Client: The target is a PhzF family phenazine biosynthesis protein: MKIKIYQVDAFTDQLFGGNPAAICPLDKWLPDSLMQKIAAENNLAETAFFVPNSNNSKYEVRWFTPELEVDLCGHATLATAHIIFTEMSPLKEEIIFQTMQAGELTVTRRKEDGLYTINFPARPIAKSRFA

The starting minibinder is: MKRYKYKITFEIPPGITLEEAREEQKKKAEEKVEKIRKETGADEIEIRDDGIQVEFDPNFNPRKMRGTETIVATKEGEEDEEIEIEIN

The two are predicted to dock like this:
Amino acid sequence: MKIKIYQVDAFTDQLFGGNPAAICPLDKWLPDSLMQKIAAENNLAETAFFVPNSNNSKYEVRWFTPELEVDLCGHATLATAHIIFTEMSPLKEEIIFQTMQAGELTVTRRKEDGLYTINFPARPIAKSRFA
Amino acid sequence: MKRYKYKITFEIPPGITLEEAREEQKKKAEEKVEKIRKETGADEIEIRDDGIQVEFDPNFNPRKMRGTETIVATKEGEEDEEIEIEIN
């Protein structure tokens, strides 16, 4: 079995902690233990694996450290979108990632200047009841 | 039941971590809650962040961060009414 691996270096770590990520396109999911072993062998901050969904309109994405799977990795998601936009798909305006735990993430790329936008999903901040 | 629905958009300083941005979002939301409670006399306030949008340049440097929140203040014992308020 051959697996493509892209390495994308972060240039700032202020927002995400800034470590290089490995990006692995897949045609279908591998066993979890195999993906964990690949991430351990890569020995980068995160390895992202992604698979097209059944109608190729969205991607499923998962992230592994060398030791465990994580629920959300923003910089690896941005790096994954970059690989898709530049290496794989003329879908050049928007990518939607389905995650296991964090809902959907949307990455857009503006063609005129290459700006990326990530929309991180909502989470509850506070609920208060007063007497 | 009278319900005041606020939609609030605010800028977050770029160059901080996502955790720090979410803490700043929480702090600003809590300040709005106190003001809204006093203005409406609400019995219950619910805050939902509607997410954080982060814009990056092509080198993955963050340039702008914006948070959007929905705050619903409910006052019991009054006629049914819903009022929507947008704050930018």
């Amino acid at each position: 079995m051959k697996i493509k691996i892209y390495q994308v270096d972060a240039f700032t770590d202020q927002l995400f902690g800034g470590n290089p990520a490995a990006i692995c396109p897949l045609d279908k999911w591998l066993p979890d233990s195999l993906m964990q072993k690949i991430a351990a062998e890569n020995n980068l901050a995160e390895t992202a694996f992604f698979v097209p969904n059944s109608n190729n309109s969205k991607y499923e994405v998962r992230w592994f450290t060398p030791e465990l799977e994580v629920d959300l990795c923003g910089h690896a998601t941005l790096a994954t979108a970059h690989i898709i936009f530049t290496e794989m798909s003329p879908l050049k305006e928007e990518i939607i990632f389905q995650t296991m735990q964090a809902g959907e993430l949307t990455v857009t790329r503006r063609k005129e200047d290459g700006l990326y936008t990530i929309n991180f999903p909502a989470r509850p901040i506070a609920k208060s009841r007063f007497a | 039941m009278k319900r005041y629905k606020y939609k609030i958009t605010f800028e977050i300083p770029p160059g901080i971590t996502l955790e720090e941005a979410r803490e700043e979002q929480k702090k600003k939301a809590e300040e709005k809650v106190e003001k809204i409670r006093k203005e409406t006399g609400a019995d219950e306030i619910e805050i939902r962040d509607d997410g954080i949008q982060v814009e990056f340049d092509p080198n993955f440097n963050p340039r702008k961060m914006r948070g959007t929140e929905t705050i619903v203040a409910t006052k019991e014992g009054e006629e049914d009414e819903e009022i929507e308020i947008e704050i930018n």

Consultant: All structures and effects of mutation here are inferred from computational predictions rather than measured.

Client: Where does the binder mutant I47V/P58E stand relative to the starting design?

Consultant: Ahead in predicted binding, so it becomes the parent. The start has no reliable pose. Now V47, on the binder's second strand, rests against target I125, while loop residue E58 grazes target L115. Removing proline may free the loop, but either mutation could be responsible.

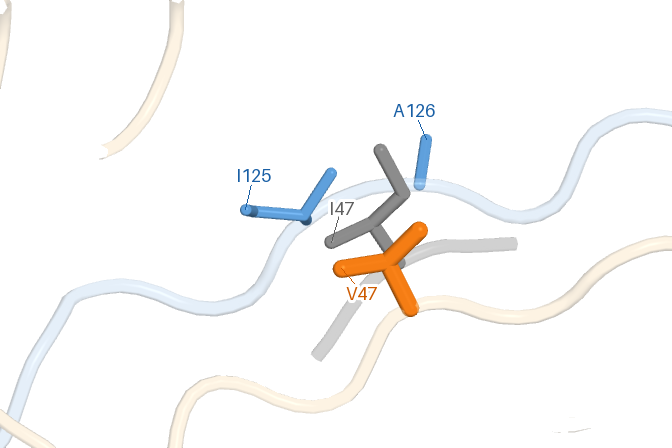
I47V near target I125 and A126, with the old side chain gray, the new one orange and target residues blue. Here and below, any dashes link polar atoms that lie close in one sampled model; some don't hold up in repeat predictions, and the text doesn't count them.

Client: Would E55D/F56Q help or hurt the interaction?

Consultant: Hurt, in the prediction, and no dependable pose remains. In the parent's second strand, E55 lies against target T117, while F56 meets target L78 and I118 and forms a backbone hydrogen bond with target Y116. Polar glutamine probably suits that greasy patch poorly, though shortening E55 may also matter.

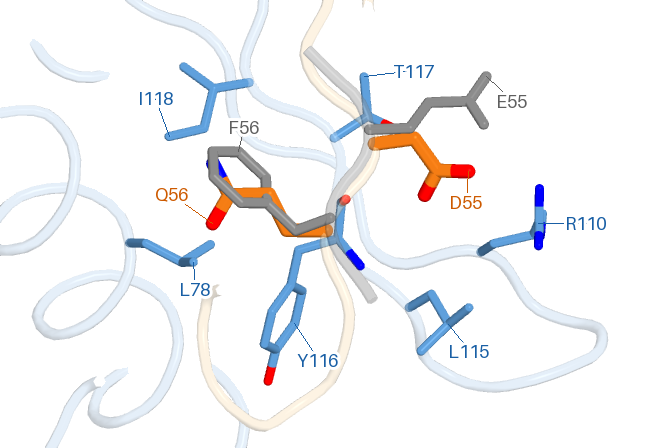
E55D/F56Q laid onto the parent's pose, near target L78, Y116, T117 and I118.

Client: How would you categorise V54Y: affinity-enhancing, reducing or neutral?

Consultant: Strongly affinity-reducing, as modelled. V54 pairs its backbone with target I118 and sets its side chain against target F120. With tyrosine the binder has no convincing placement, suggesting too little room for a large ring.

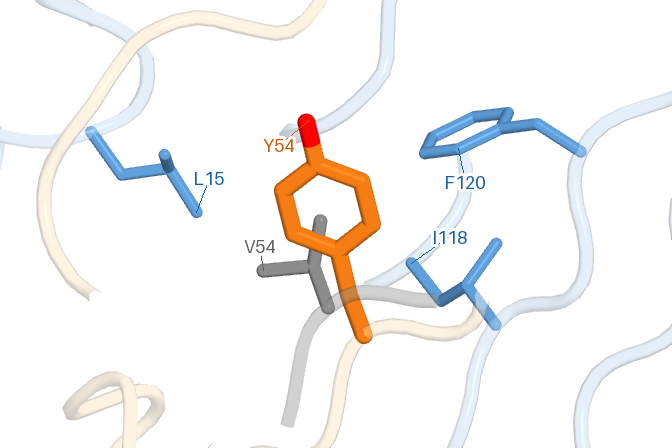
V54Y beside target L15, I118 and F120.

Client: Does D43I favour or disfavour binding?

Consultant: Neither, by prediction, so the parent stays. This strand position hydrogen-bonds to target F130 through its backbone, which either residue can do. Elsewhere, binder E46 gains contact with target I125, and binder E76 loses its salt bridge to target R129.

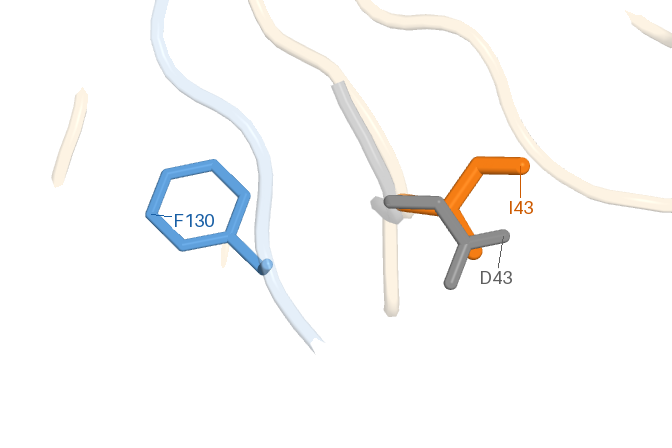
D43I beside target F130.

Client: Could E46G/V47F give the binder a tighter hold?

Consultant: No, the predicted hold stays similar, and neither mutation is kept. Glycine gives up most of E46's contact with target K127, and F47 only brushes target I125 and A126. Close side-chain packing on this stretch of strand seems dispensable.

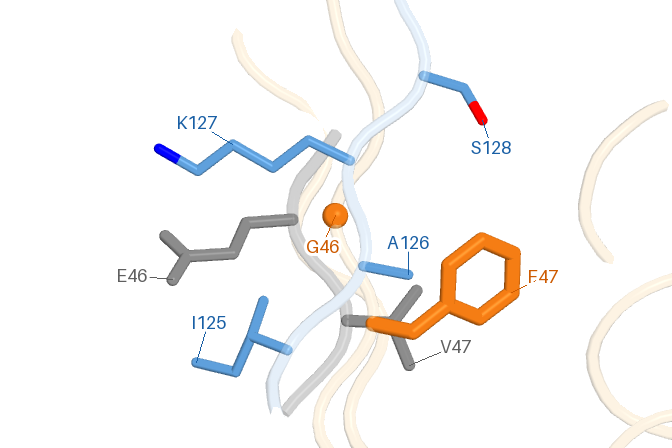
E46G/V47F along target I125 to S128.

Client: How does D49A/F56Y compare with the parent?

Consultant: It comes out ahead in the prediction and is the new parent. A49 keeps aspartate's contact with target I125 but leaves target A122. Y56 preserves the packing against target L78 and I118 and the backbone bond to target Y116. Binder E19 also gains a salt bridge to target R123. Removing a charge beside nonpolar residues may help, but the two mutations are not separated.

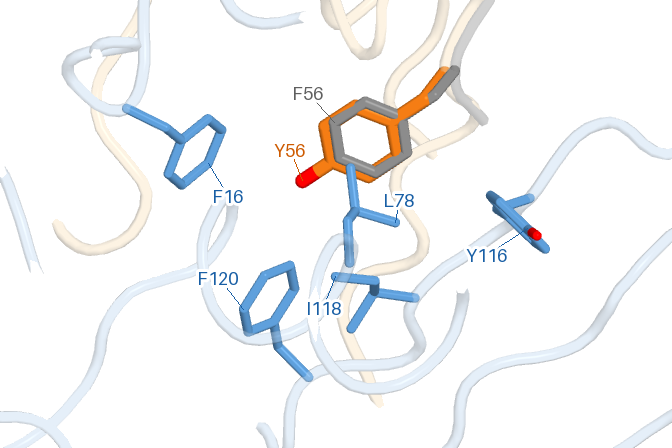
F56Y among target F16, L78, Y116, I118 and F120.

Client: Would I52L/N61K help or hurt?

Consultant: It is predicted to hurt. L52 retains the backbone bond to target F120, and loop residue 61 goes from skimming target T12 and Q14 to lying against target D13. Binder Q53 gains contacts, but E19 loses its bridge to target R123. Leucine's weaker preference for strands could contribute.

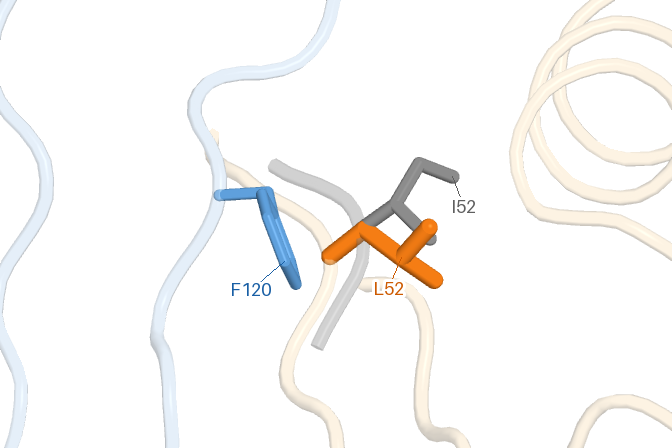
I52L beside target F120.

Client: Which affinity category fits R37K/E58P?

Consultant: Affinity-reducing, by a large predicted margin. On the binder's helix, K37 still meets target F130 as arginine does. P58 lightly touches target D113 and G114 as well as L115. These contacts hardly explain the drop. Proline is also present in the poorly placed starting design, so loop stiffness is a suspect, though R37K may share the blame.

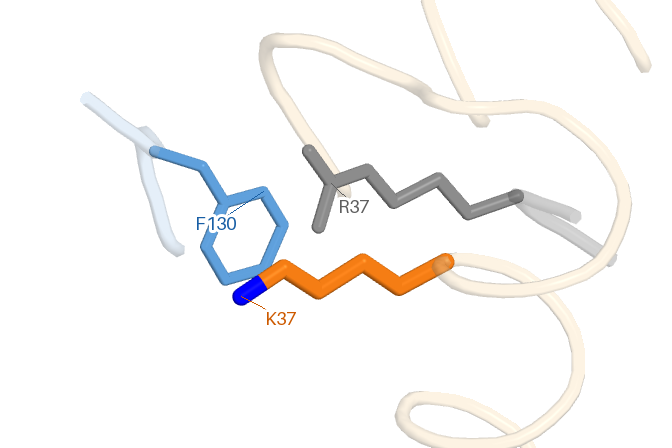
R37K beside target F130.

Client: What about A49Q/D50Y: does it favour or disfavour binding?

Consultant: It disfavours binding in the model. Q49 loses alanine's contact with target I125. Y50 reaches further than aspartate, covering target A122, R123 and P124 and hydrogen-bonding to the R123 backbone. That extra contact with the target's loop does not make the pair an improvement.

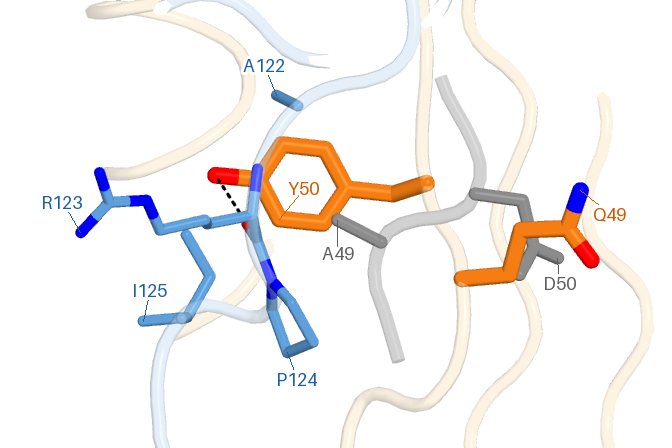
A49Q/D50Y along target A122 to I125.

Client: Could Q53E/Y56L tighten the hold?

Consultant: No, a much looser hold is predicted, with no reliable pose. In the parent, Q53 lies against target N119, and Y56 against target L78 and I118. Leucine is hydrophobic but may not fill the space as the ring does. The new charge at 53 could also contribute.

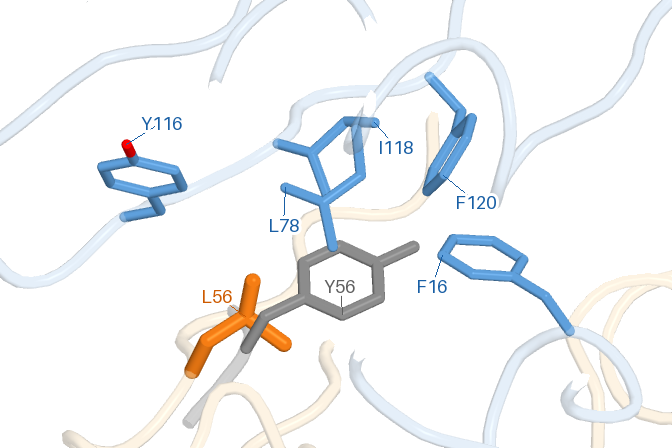
Y56L among target F16, L78, Y116, I118 and F120.

Client: Where does I45A/F60A stand against the parent?

Consultant: Behind it in predicted binding. A45 keeps both the backbone bond to target S128 and the contact with target F130. The larger change is in the binder's loop, where F60 nestles against target L78, H82 and Y116, whereas A60 meets only target F11. Losing that ring is a plausible cause, although the bridge from binder E19 to target R123 disappears too.

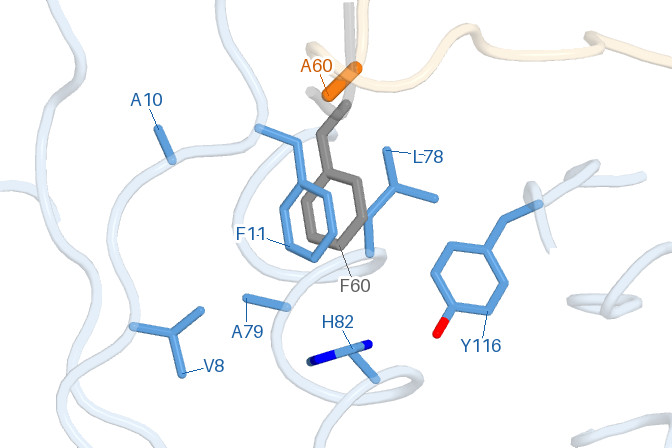
F60A near target F11, L78, H82 and Y116.

Client: Does L18Y/E44D help or hurt?

Consultant: The prediction is that it hurts. On the helix, Y18 adds target L72 to leucine's contact with target F120. On the strand, the shorter D44 switches its salt bridge from target K127 to R129. Binder V47 gains a backbone bond, while E19 loses target R123 and Q53 loses target N119. These trades point to no single cause.

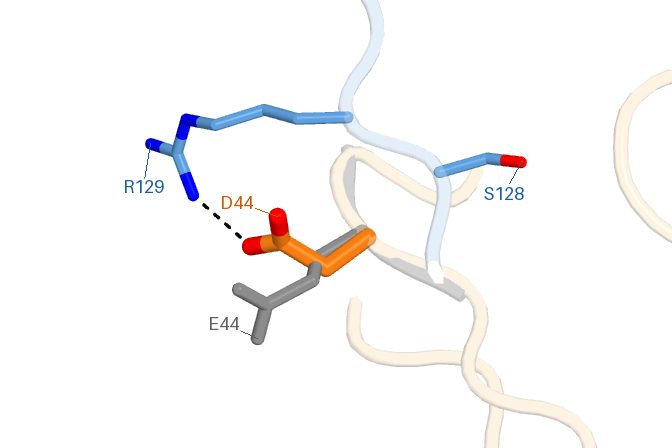
E44D near target S128 and R129, with the old binder laid onto the new pose.

Client: Is K26M/Y56M affinity-enhancing, reducing or neutral?

Consultant: Affinity-neutral in the prediction, so the parent stays. Helix residue 26, previously free of the target, just reaches target R123. M56 leaves target L78 and I118 to rest against Y116. The pose shifts: binder I52 loses its backbone bond to target F120, while binder P14 and G15 engage target L15. Those new contacts may compensate for the missing ring.

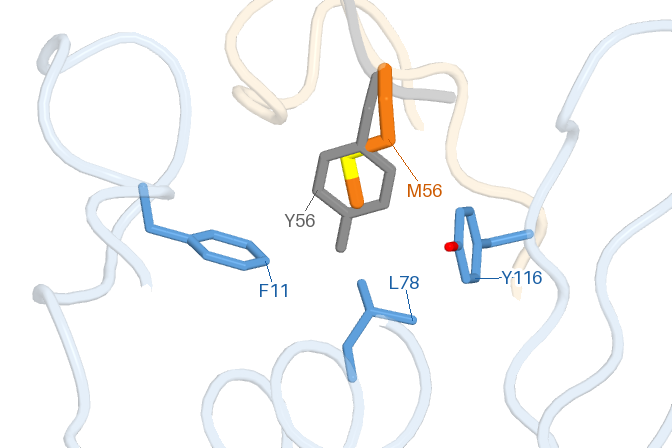
Y56M near target F11, L78 and Y116, with the old binder laid onto the new pose.

Client: Would you say K26M/R63D favours or disfavours binding?

Consultant: It disfavours predicted binding. R63, on the third strand, sits near the like-charged target R110, so aspartate might seem attractive. Yet neither D63 nor M26 makes a lasting contact with the target. The contacts leave the decline unexplained.

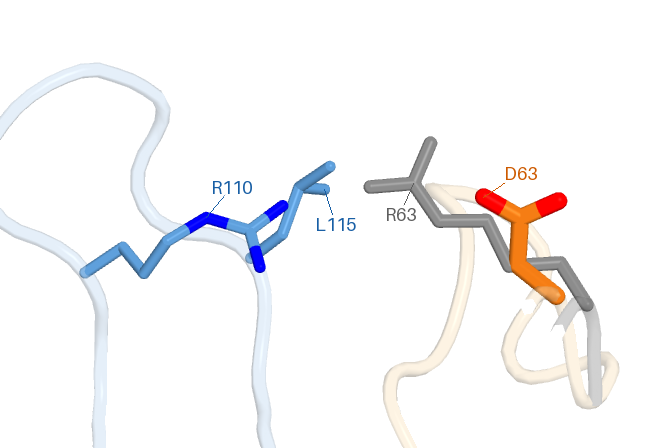
R63D near target R110 and L115.

Client: Might I16L/T68H give a tighter hold?

Consultant: No, the modelled hold is much the same, and the parent is retained. Loop residue 16 stays clear of the target either way, and H68, on the third strand, loses only threonine's faint touch on target N119. Both positions appear peripheral.

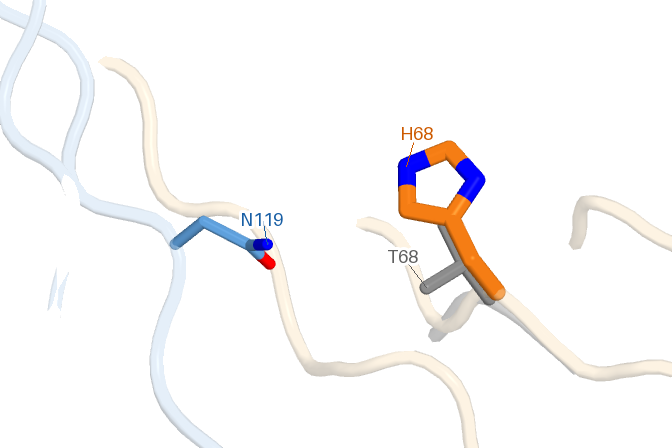
T68H near target N119.

Client: Where does G51R/V54A stand relative to the parent?

Consultant: Ahead in predicted binding, and it takes over as parent. Glycine only skims the target, whereas R51 hydrogen-bonds to target N119 and lies along N119, F120 and P121. A54 gives up valine's contact with target F120 but keeps the backbone bond to target I118. Binder D50 also gains a backbone bond with target A122. Arginine's reach and alanine's small size may together let the strand settle, but the credit cannot be divided.

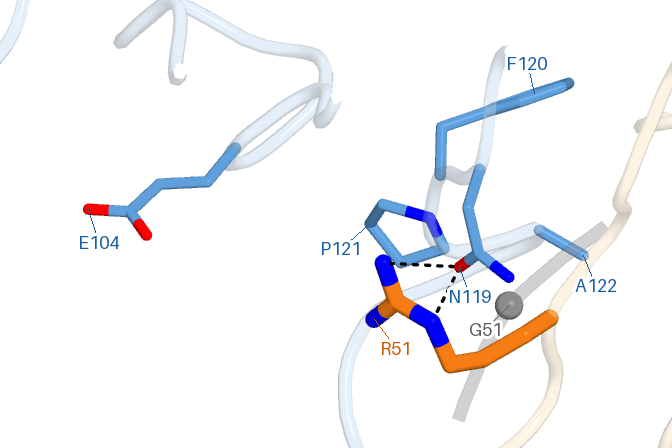
G51R beside target E104 and N119 to A122.

Client: Would E76F help or hurt?

Consultant: Help, according to the prediction, so it is carried forward. This loop residue loses its salt bridge to target R129, and phenylalanine makes no stable target contact in its place. The benefit is presumably indirect: binder K26 and V47 now meet target I125, and binder Q53 returns to target N119.

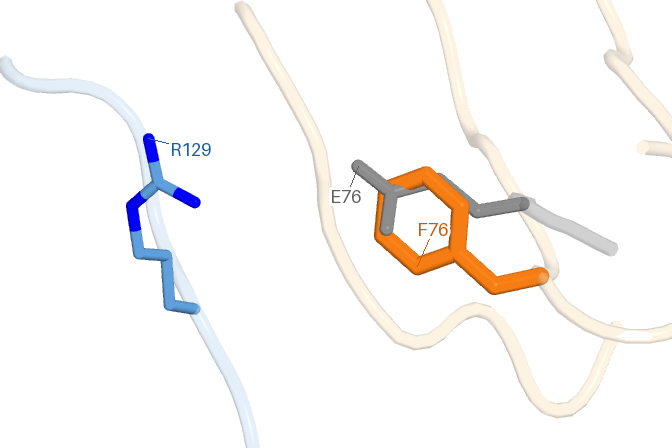
E76F near target R129.

Client: How would you categorise E11D/R37Q?

Consultant: Affinity-reducing, as predicted. Residue 11, on the first strand, stays off the target, and Q37 still meets target F130. Binder R22 loses its contact with target R123. Arginine's long, flat-ended side chain may suit the F130 ring better than glutamine or lysine, but neither replacement appears alone.

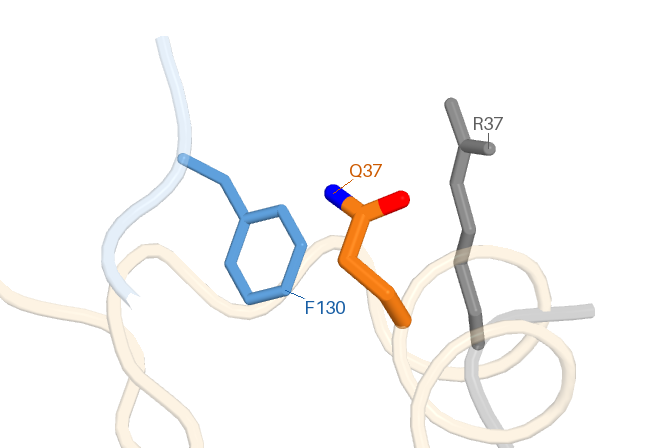
E11D/R37Q at binder position 37, beside target F130.

Client: Which design is best overall?

Consultant: The one carrying I47V/D49A/G51R/V54A/F56Y/P58E/E76F, which is predicted to bind far better than the start, with a confident interface: MKRYKYKITFEIPPGITLEEAREEQKKKAEEKVEKIRKETGADEIEVRADRIQAEYDENFNPRKMRGTETIVATKFGEEDEEIEIEIN

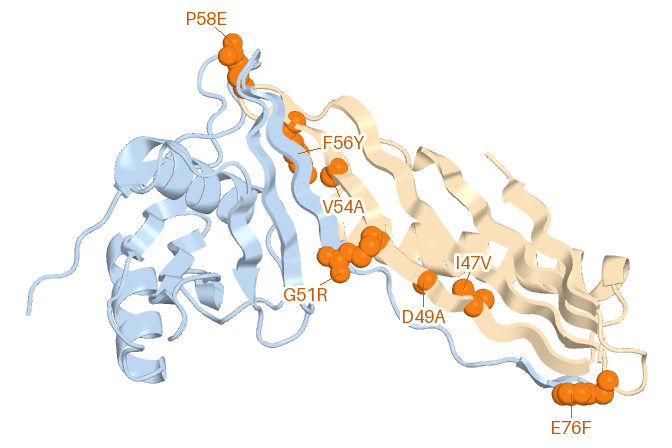
The final complex, with the target pale blue, the binder pale orange and side chains that differ from the start as orange spheres.

Client: What does this target want from a binder?

Consultant: The predictions favour a strand that pairs with its backbone. Binder residues 56, 54, 52 and 50 hydrogen-bond to target Y116, I118, F120 and A122, while 45 and 43 pair with target S128 and F130.

For side chains, they favour aromatic rings at binder 56 and 60 against the hydrophobic patch around target L78, a small residue at 54, and arginine at 51 reaching target N119. Binder E44 complements target K127 and R129. On the helix, L18 covers target F120, E19 and E23 offer negative charge to target R123, and R37 rests on target F130. Many of these preferences come from paired mutations or the final pose alone, so they are tentative.

The clearest thing to avoid is a bulky ring at binder 54. Glutamine or leucine at 56, proline at 58 and alanine at 60 also appear in mutants predicted to bind less well. Nor is every salt bridge worth keeping, since the predictions favour phenylalanine at binder 76 over a glutamate that pairs with target R129.